The target is PhoH-like protein.

Target sequence: MRHSNRQARQDRRKDKFSAGRQVTPKAEPELKKPITPKGRFQKDLLNAIHQHQAVFVNAPAGTGKTFVVMSTAIDWLKQGKIDKIILSRPTVGMGNSIGLLPGTIREKFEPFLAALVQVVKDRYGHGFYETQLGCGNIEFVPLEYVRGRSFENAVVIVDEFQNTDIETAYTIMTRTGEGSKLYCLGDISQNDMKSRETGLNWAIEFIDRHELFDFADYVEGTSDDIVRSDLCKAVVKAREKDLEG

Starting binder: GRLSEEEREVLAHRYNNAIEQLARYSGLDPEEVIREAAEFIERASSQAEVARYLLEQAQAILARRGAELSEDEREALRAIIERFRREIEEAR

Predicted structure:
Amino acid sequence: MRHSNRQARQDRRKDKFSAGRQVTPKAEPELKKPITPKGRFQKDLLNAIHQHQAVFVNAPAGTGKTFVVMSTAIDWLKQGKIDKIILSRPTVGMGNSIGLLPGTIREKFEPFLAALVQVVKDRYGHGFYETQLGCGNIEFVPLEYVRGRSFENAVVIVDEFQNTDIETAYTIMTRTGEGSKLYCLGDISQNDMKSRETGLNWAIEFIDRHELFDFADYVEGTSDDIVRSDLCKAVVKAREKDLEG
Amino acid sequence: GRLSEEEREVLAHRYNNAIEQLARYSGLDPEEVIREAAEFIERASSQAEVARYLLEQAQAILARRGAELSEDEREALRAIIERFRREIEEAR
Repeated sequence: MRHSNRQARQDRRKDKFSAGRQVTPKAEPELKKPITPKGRFQKDLLNAIHQHQAVFVNAPAGTGKTFVVMSTAIDWLKQGKIDKIILSRPTVGMGNSIGLLPGTIREKFEPFLAALVQVVKDRYGHGFYETQLGCGNIEFVPLEYVRGRSFENAVVIVDEFQNTDIETAYTIMTRTGEGSKLYCLGDISQNDMKSRETGLNWAIEFIDRHELFDFADYVEGTSDDIVRSDLCKAVVKAREKDLEG
Repeated sequence: GRLSEEEREVLAHRYNNAIEQLARYSGLDPEEVIREAAEFIERASSQAEVARYLLEQAQAILARRGAELSEDEREALRAIIERFRREIEEAR
């Protein structure tokens, strides 16, 4: 039987005995300093992901929710604190023919998860991103396949979570194994579902109602928390007023 | 025997990124590289056999195109090679 495979992933003793397959090693980029949160929303989110196994985020674009979550996850990956990052989203708005042909999942998912991918590239470069994909440390997984997978020592990041139903949200919460973390990111105002009740708002209410704060937390942001640009902030704020009226 | 339909689907998902990168770096038509990998998975009898196929493809690309690829591309291929050497060993 294999040992605990988390520890064995870093077993460089095998590399000593693989002289026939050895190629010129490349220096990996140095671990960056931890991020410094910009404002209250990012500070709260950073604290939540450090203190809870599951975190649900409801915030508009431009607040930095993907930056905080992905920067932290990729640093943990480089530190060896986790083995894998799973990037996912619901298939609403993507079409129906997912994952039939190997080599096509990235092409389909990467454009829709571009903000998360860009954080990796900005922080550690394109070559680092490609290497992590190649070795399987970063993986795109269609959301419907998450229920059939067991993830150990992983961070699972699900974007566009406002586009899930309650059953999906419940199922995903129950699939987070020991040593793994679940971060569900969304913006309730961007709901593409037929129903106004989404897995995101259900999960936030469920955690609060049952006082599950030993295991989970939620963090909410508004247009006041936007740090991207003045235009972005003004547009989101105007839309918030429209949805309230 | 051959892998079950469920086993083939699992491998197609788990090896998706490696297959995409092999197609991207091969210097060949990416659709043909992907199709050939999919056909191999259809015929394969074990996970180790698929891993060995992908390992050999990565090695061939590196040997054939190493001088033409960027250092980042070469490192991605080396990561694929190391991954599949490990996965073949772990399948024992």

All structures and binding changes here are computed predictions, not measurements.

Problem 1. Binder Ile34 rests against target Gly103, and binder Arg85 hydrogen-bonds to the backbone of target Arg21. Does I34M/R85V reduce affinity?

Solution. Yes, predicted affinity falls. The variant has no reliable placement, and neither substitution can be blamed alone. The starting binder remains the template, the best design so far, on which each round builds.

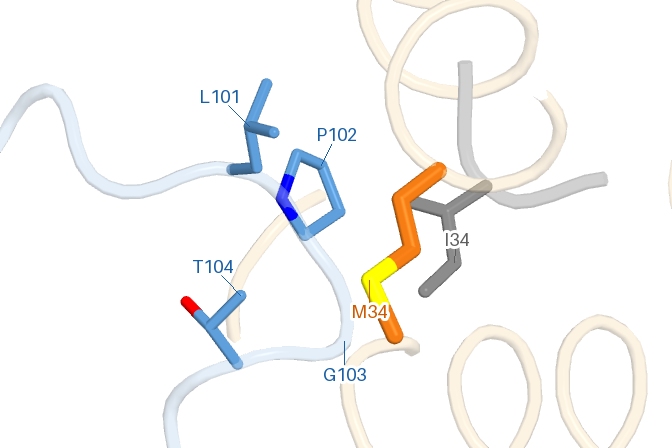
I34M near target Pro102 and Gly103, with the old side chain gray, the new one orange and target residues blue. In every panel, a dashed line is a polar contact in that particular model; the text goes by what most predictions agree on, which may be fewer bonds.

Problem 2. Binder Glu75 touches target Lys26 and hydrogen-bonds to its backbone, while binder Ala76 meets target Glu130. Would E75I/A76L be preferred over the template?

Solution. No, the template is predicted to bind far better. The variant's position is uncertain, but a lost hydrogen bond or crowding by leucine could contribute.

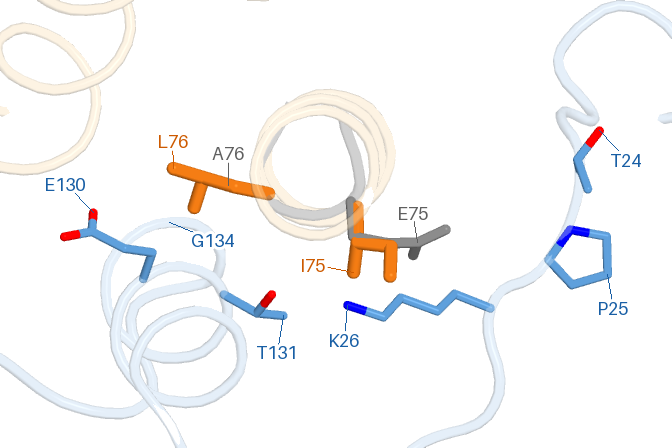
E75I/A76L overlaid on the earlier pose, near target Lys26 and Glu130.

Problem 3. Binder His13 contacts target Gly99, Ile105 and Tyr145, hydrogen-bonding to the last. Binder Tyr25 hydrogen-bonds to target Glu130. Does H13V/Y25S give the target a stronger partner?

Solution. No, a much weaker one is predicted, with no dependable docking. Both replacements may be too short to reach the old partners.

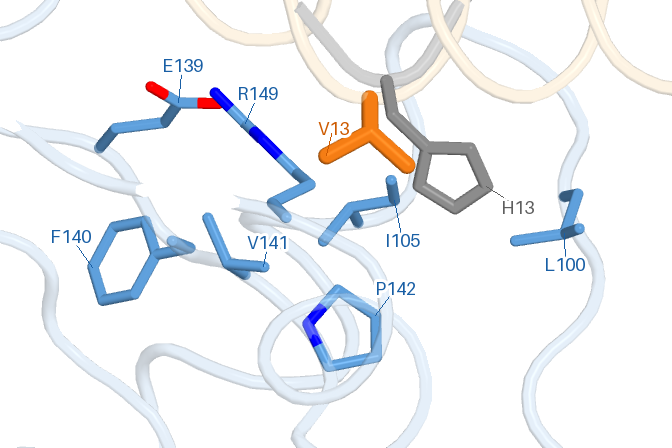
H13V near target Ile105 and Pro142.

Problem 4. Binder Arg14, in helix 1, only grazes target Glu139. Is R14G likely to harm binding?

Solution. No, it is predicted to help, and the variant becomes the template. The Gly14 backbone hydrogen-bonds to target Glu139, while binder His13 loses its bond to target Tyr145. Shedding a long side chain may allow a closer approach in this setting.

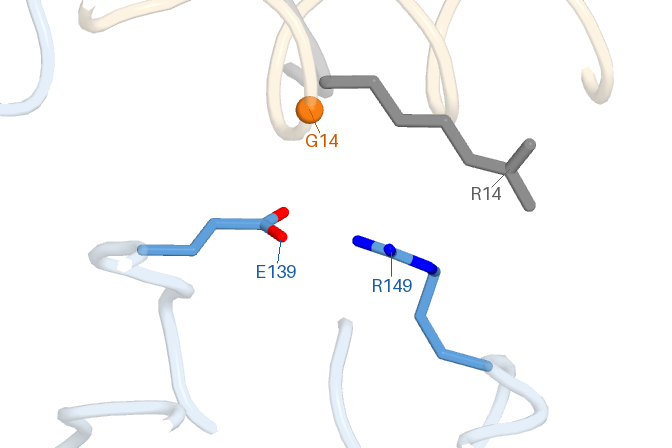
R14G near target Glu139 and Arg149.

Problem 5. Binder Ile19 lies against target Pro102 and Gly103. How should I19M rank against the template?

Solution. Far below it in predicted binding. No trustworthy arrangement emerges; compact, branched isoleucine may fit this surface better than long, flexible methionine.

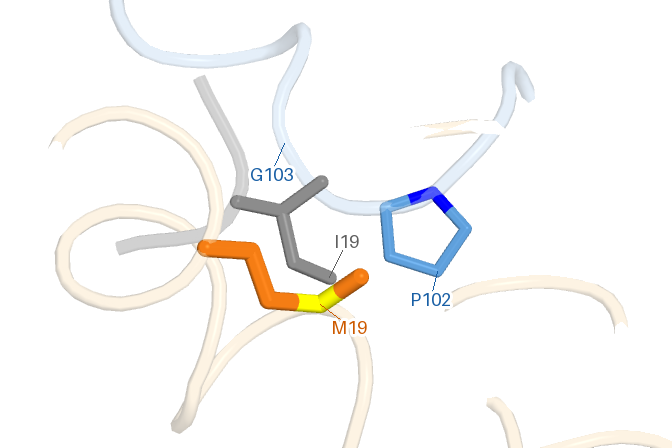
I19M near target Pro102 and Gly103.

Problem 6. Binder Asn17 touches target Leu133 and hydrogen-bonds to the backbone of target Ile138. Binder Ile34, in helix 2, meets target Gly103 and Thr104. Does N17T/I34Y reduce affinity?

Solution. No, predicted affinity rises, and both substitutions enter the template. Thr17 contacts target Arg106 and Leu133, hydrogen-bonding to the latter's backbone. Tyr34 spreads over target Leu101 through Thr104 and hydrogen-bonds to target Glu107. Wider coverage may help, though the credit cannot be divided.

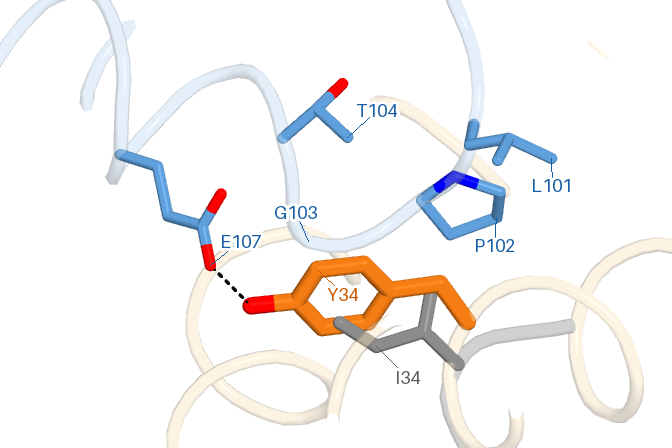
I34Y near target Leu101 through Thr104 and Glu107.

Problem 7. Binder Asn16 touches target Gly103 and Ile105 and hydrogen-bonds to the backbone of target Arg106. Would N16F be preferred over the template?

Solution. No, modelled binding strongly favors the template. Phe16 reaches target Pro102, Ile105 and Phe140, but the hydrogen bond disappears and the binder shifts. The new hydrophobic contacts apparently do not repay those changes here.

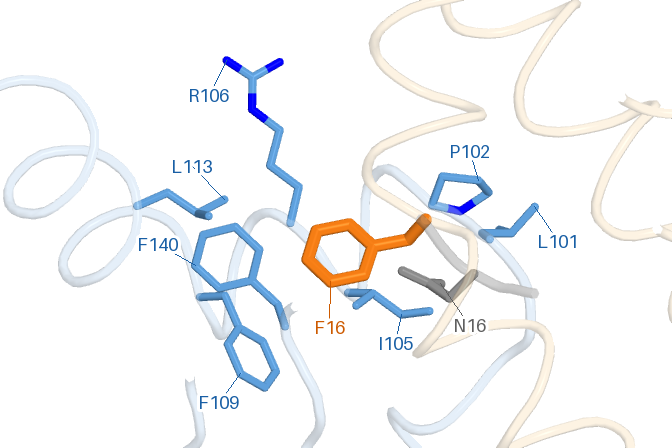
N16F near target Pro102, Ile105 and Phe140.

Problem 8. Binder Ile80, in helix 4, sits against target Gly134. Does I80Q make a stronger partner?

Solution. No, the prediction is a far weaker one, without a settled position. Glycine leaves the target backbone exposed, and polar glutamine may cover it less well than isoleucine.

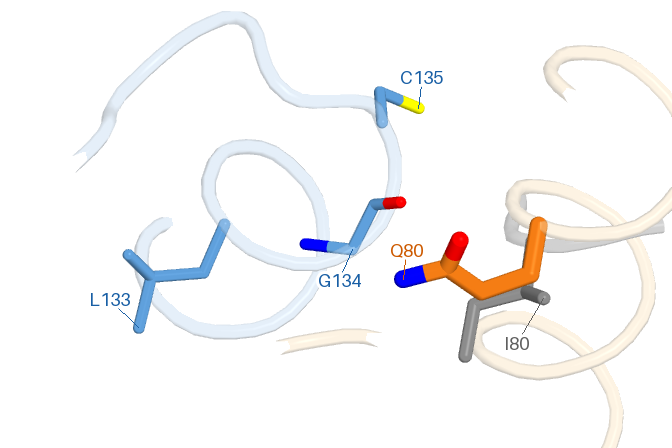
I80Q near target Leu133, Gly134 and Cys135.

Problem 9. Binder Glu9 brushes target Tyr145, and binder Asn16 still engages target Gly103, Ile105 and Arg106. Is E9F/N16F likely to be harmful?

Solution. Yes, severe harm to binding is predicted, and the contacts are uncertain. A second ring at binder position 9 does not rescue Phe16.

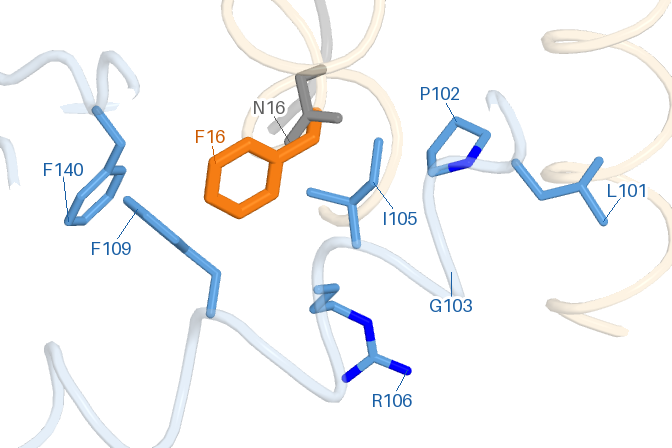
N16F near target Ile105, Arg106 and Phe140.

Problem 10. Binder Tyr34 covers target Leu101 through Thr104 and hydrogen-bonds to target Glu107. Where should Y34T rank?

Solution. Far below the template in computed binding. Thr34 merely skims target Pro102 and Gly103, suggesting that this template relies on tyrosine's broad ring, its far-reaching hydroxyl or both.

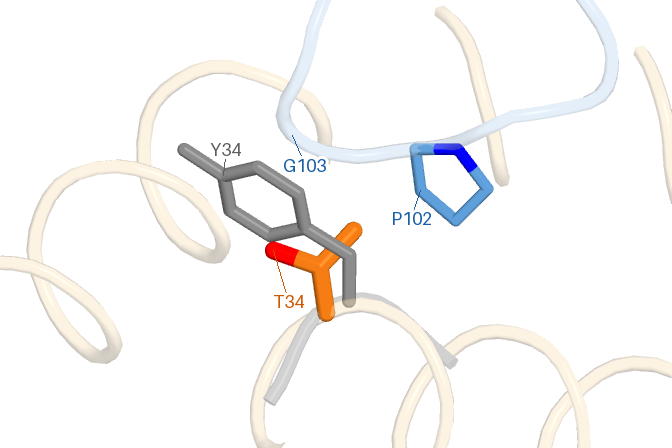
Y34T near target Pro102 and Gly103, with the old binder overlaid on the new pose.

Problem 11. Binder Glu20 touches target Gly103, forms a salt bridge with target Arg106 and lies near the like charge of target Glu107. Does E20L reduce affinity?

Solution. Yes, predicted affinity drops sharply, with no reliable placement. Losing the salt bridge probably outweighs any relief from repulsion.

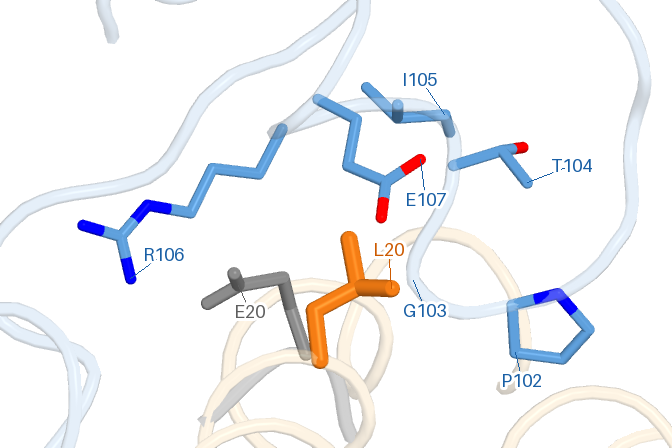
E20L overlaid on the earlier pose, near target Arg106 and Glu107.

Problem 12. Binder Gly14 now scarcely meets target Glu139, while binder Asn16 contacts target Gly103, Ile105 and Arg106. Would G14R/N16F be preferred over the template?

Solution. Yes, it is predicted to bind better and becomes the template. The binder shifts, and Phe16 nestles against target Pro102, Ile105, Arg106, Leu113 and Phe140. The restored Arg14 forms a salt bridge with target Glu139, despite nearby target Arg149.

Only Arg14 separates this variant from that of round 7, so arginine helps alongside Phe16, although removing it helped in round 4. The two residues may support the shifted pose together.

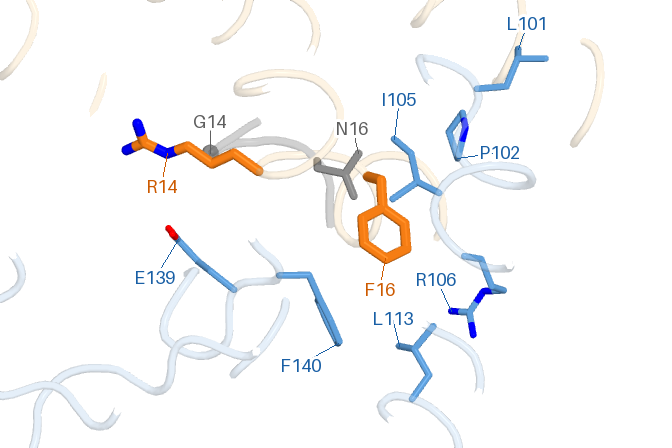
G14R/N16F near target Ile105, Glu139 and Phe140.

Problem 13. Binder His13 lies against target Ile105, Phe109 and Pro142. Does H13Y give the target a stronger partner?

Solution. Yes, a stronger one is predicted, and Tyr13 joins the template. It keeps those contacts and adds target Thr91, Met94 and Val141, while binder Arg14 gains a backbone hydrogen bond with target Phe140. The larger ring probably fills this mostly hydrophobic patch better, offsetting losses such as the bond from binder Glu9 to target Tyr145.

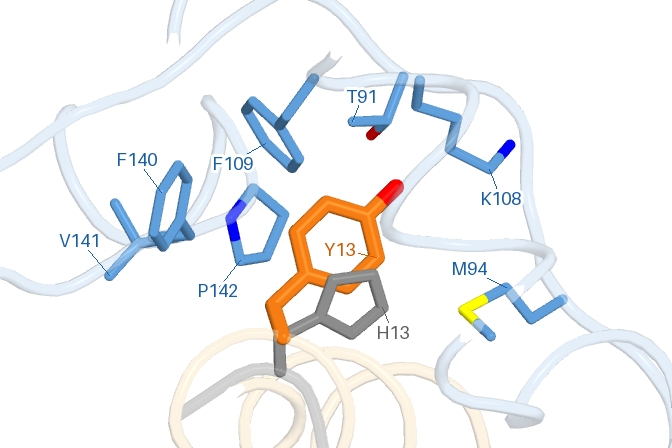
H13Y near target Met94, Phe109 and Pro142.

Problem 14. Binder Glu75 now only grazes target Thr131. Is E75K likely to harm binding?

Solution. No, it is predicted to be neutral, and the template stays. Lys75 makes the same glancing contact, so charge probably matters little here.

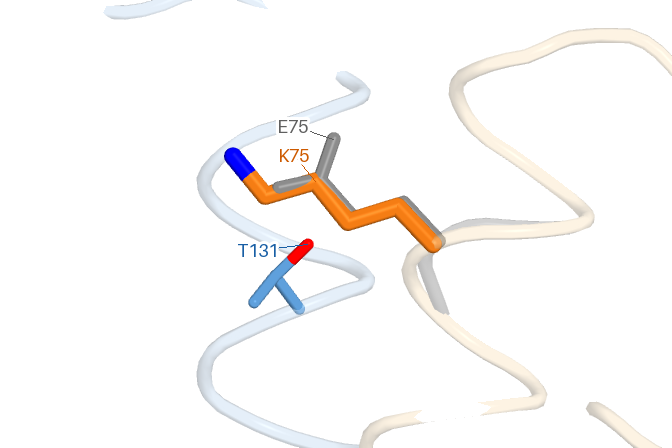
E75K near target Thr131.

Problem 15. Binder Glu42, in helix 2, rests on target Ser97. How should E42T rank?

Solution. About level in predicted binding, so the template is kept. Thr42 lightly brushes target Ser97 and Leu100, suggesting the old contact contributes little.

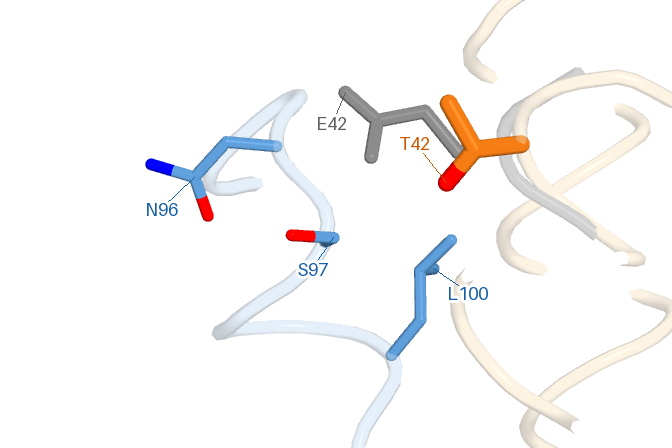
E42T near target Ser97 and Leu100.

Problem 16. Binder Glu5, early in helix 1, hardly reaches target Met94 and Gly95. Does E5A reduce affinity?

Solution. No, predicted affinity seems steady, and the template is unchanged. Ala5 has no lasting target contact, consistent with a peripheral position.

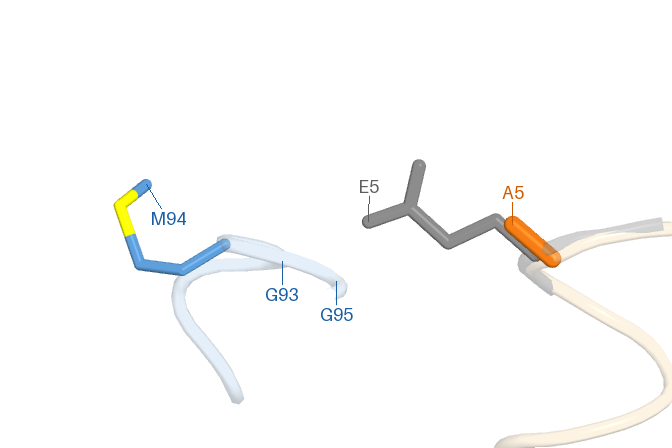
E5A near target Met94 and Gly95.

Problem 17. Binder Arg14 pairs with target Glu139, shares a backbone hydrogen bond with target Phe140 and touches target Val141 and Tyr145. Binder Ala38 meets target Leu100 and Leu101. Would R14P/A38G be preferred?

Solution. No, the template is expected to bind far better, and the variant cannot be placed reliably. Proline removes the charge and the backbone NH, glycine removes a methyl group, and either could destabilize its helix.

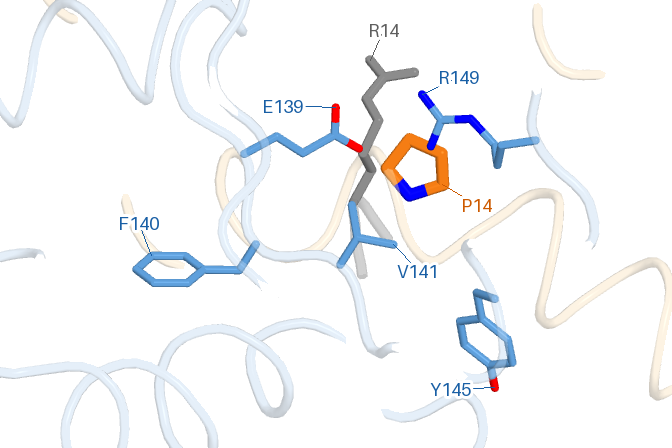
R14P near target Glu139, Phe140 and Tyr145.

The best design comes from round 13, carries H13Y/N16F/N17T/I34Y and is predicted to bind far better than the start.

Final binder: GRLSEEEREVLAYRYFTAIEQLARYSGLDPEEVYREAAEFIERASSQAEVARYLLEQAQAILARRGAELSEDEREALRAIIERFRREIEEAR

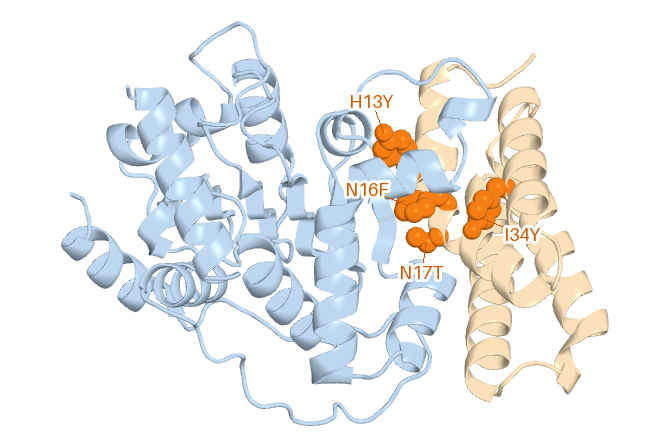
The final complex, with the target pale blue, the binder pale orange and side chains that differ from the start as orange spheres.

The predictions favor an interface carried by binder helix 1, with aromatic rings at 13 and 16 against the hydrophobic surface around target Ile105. Binder Phe16 is favored only alongside Arg14, which pairs with target Glu139. Earlier templates also favor branched, nonpolar binder Ile19 against target Pro102 and acidic binder Glu20 beside target Arg106.

Support appears to come from binder Tyr34 over target Pro102 and nonpolar binder Ile80 over target Gly134. Binder Thr17 meets target Leu133, and binder Gln21, Arg24 and Tyr25 give target Glu130 polar partners, though none of these four is tested alone.

Binder positions 5, 42 and 75 tolerate the single substitutions tried. The predictions argue against shrinking binder residue 34, removing the charge at 20, placing methionine at 19 or making 80 polar, and probably against helix-breaking residues within the final interface.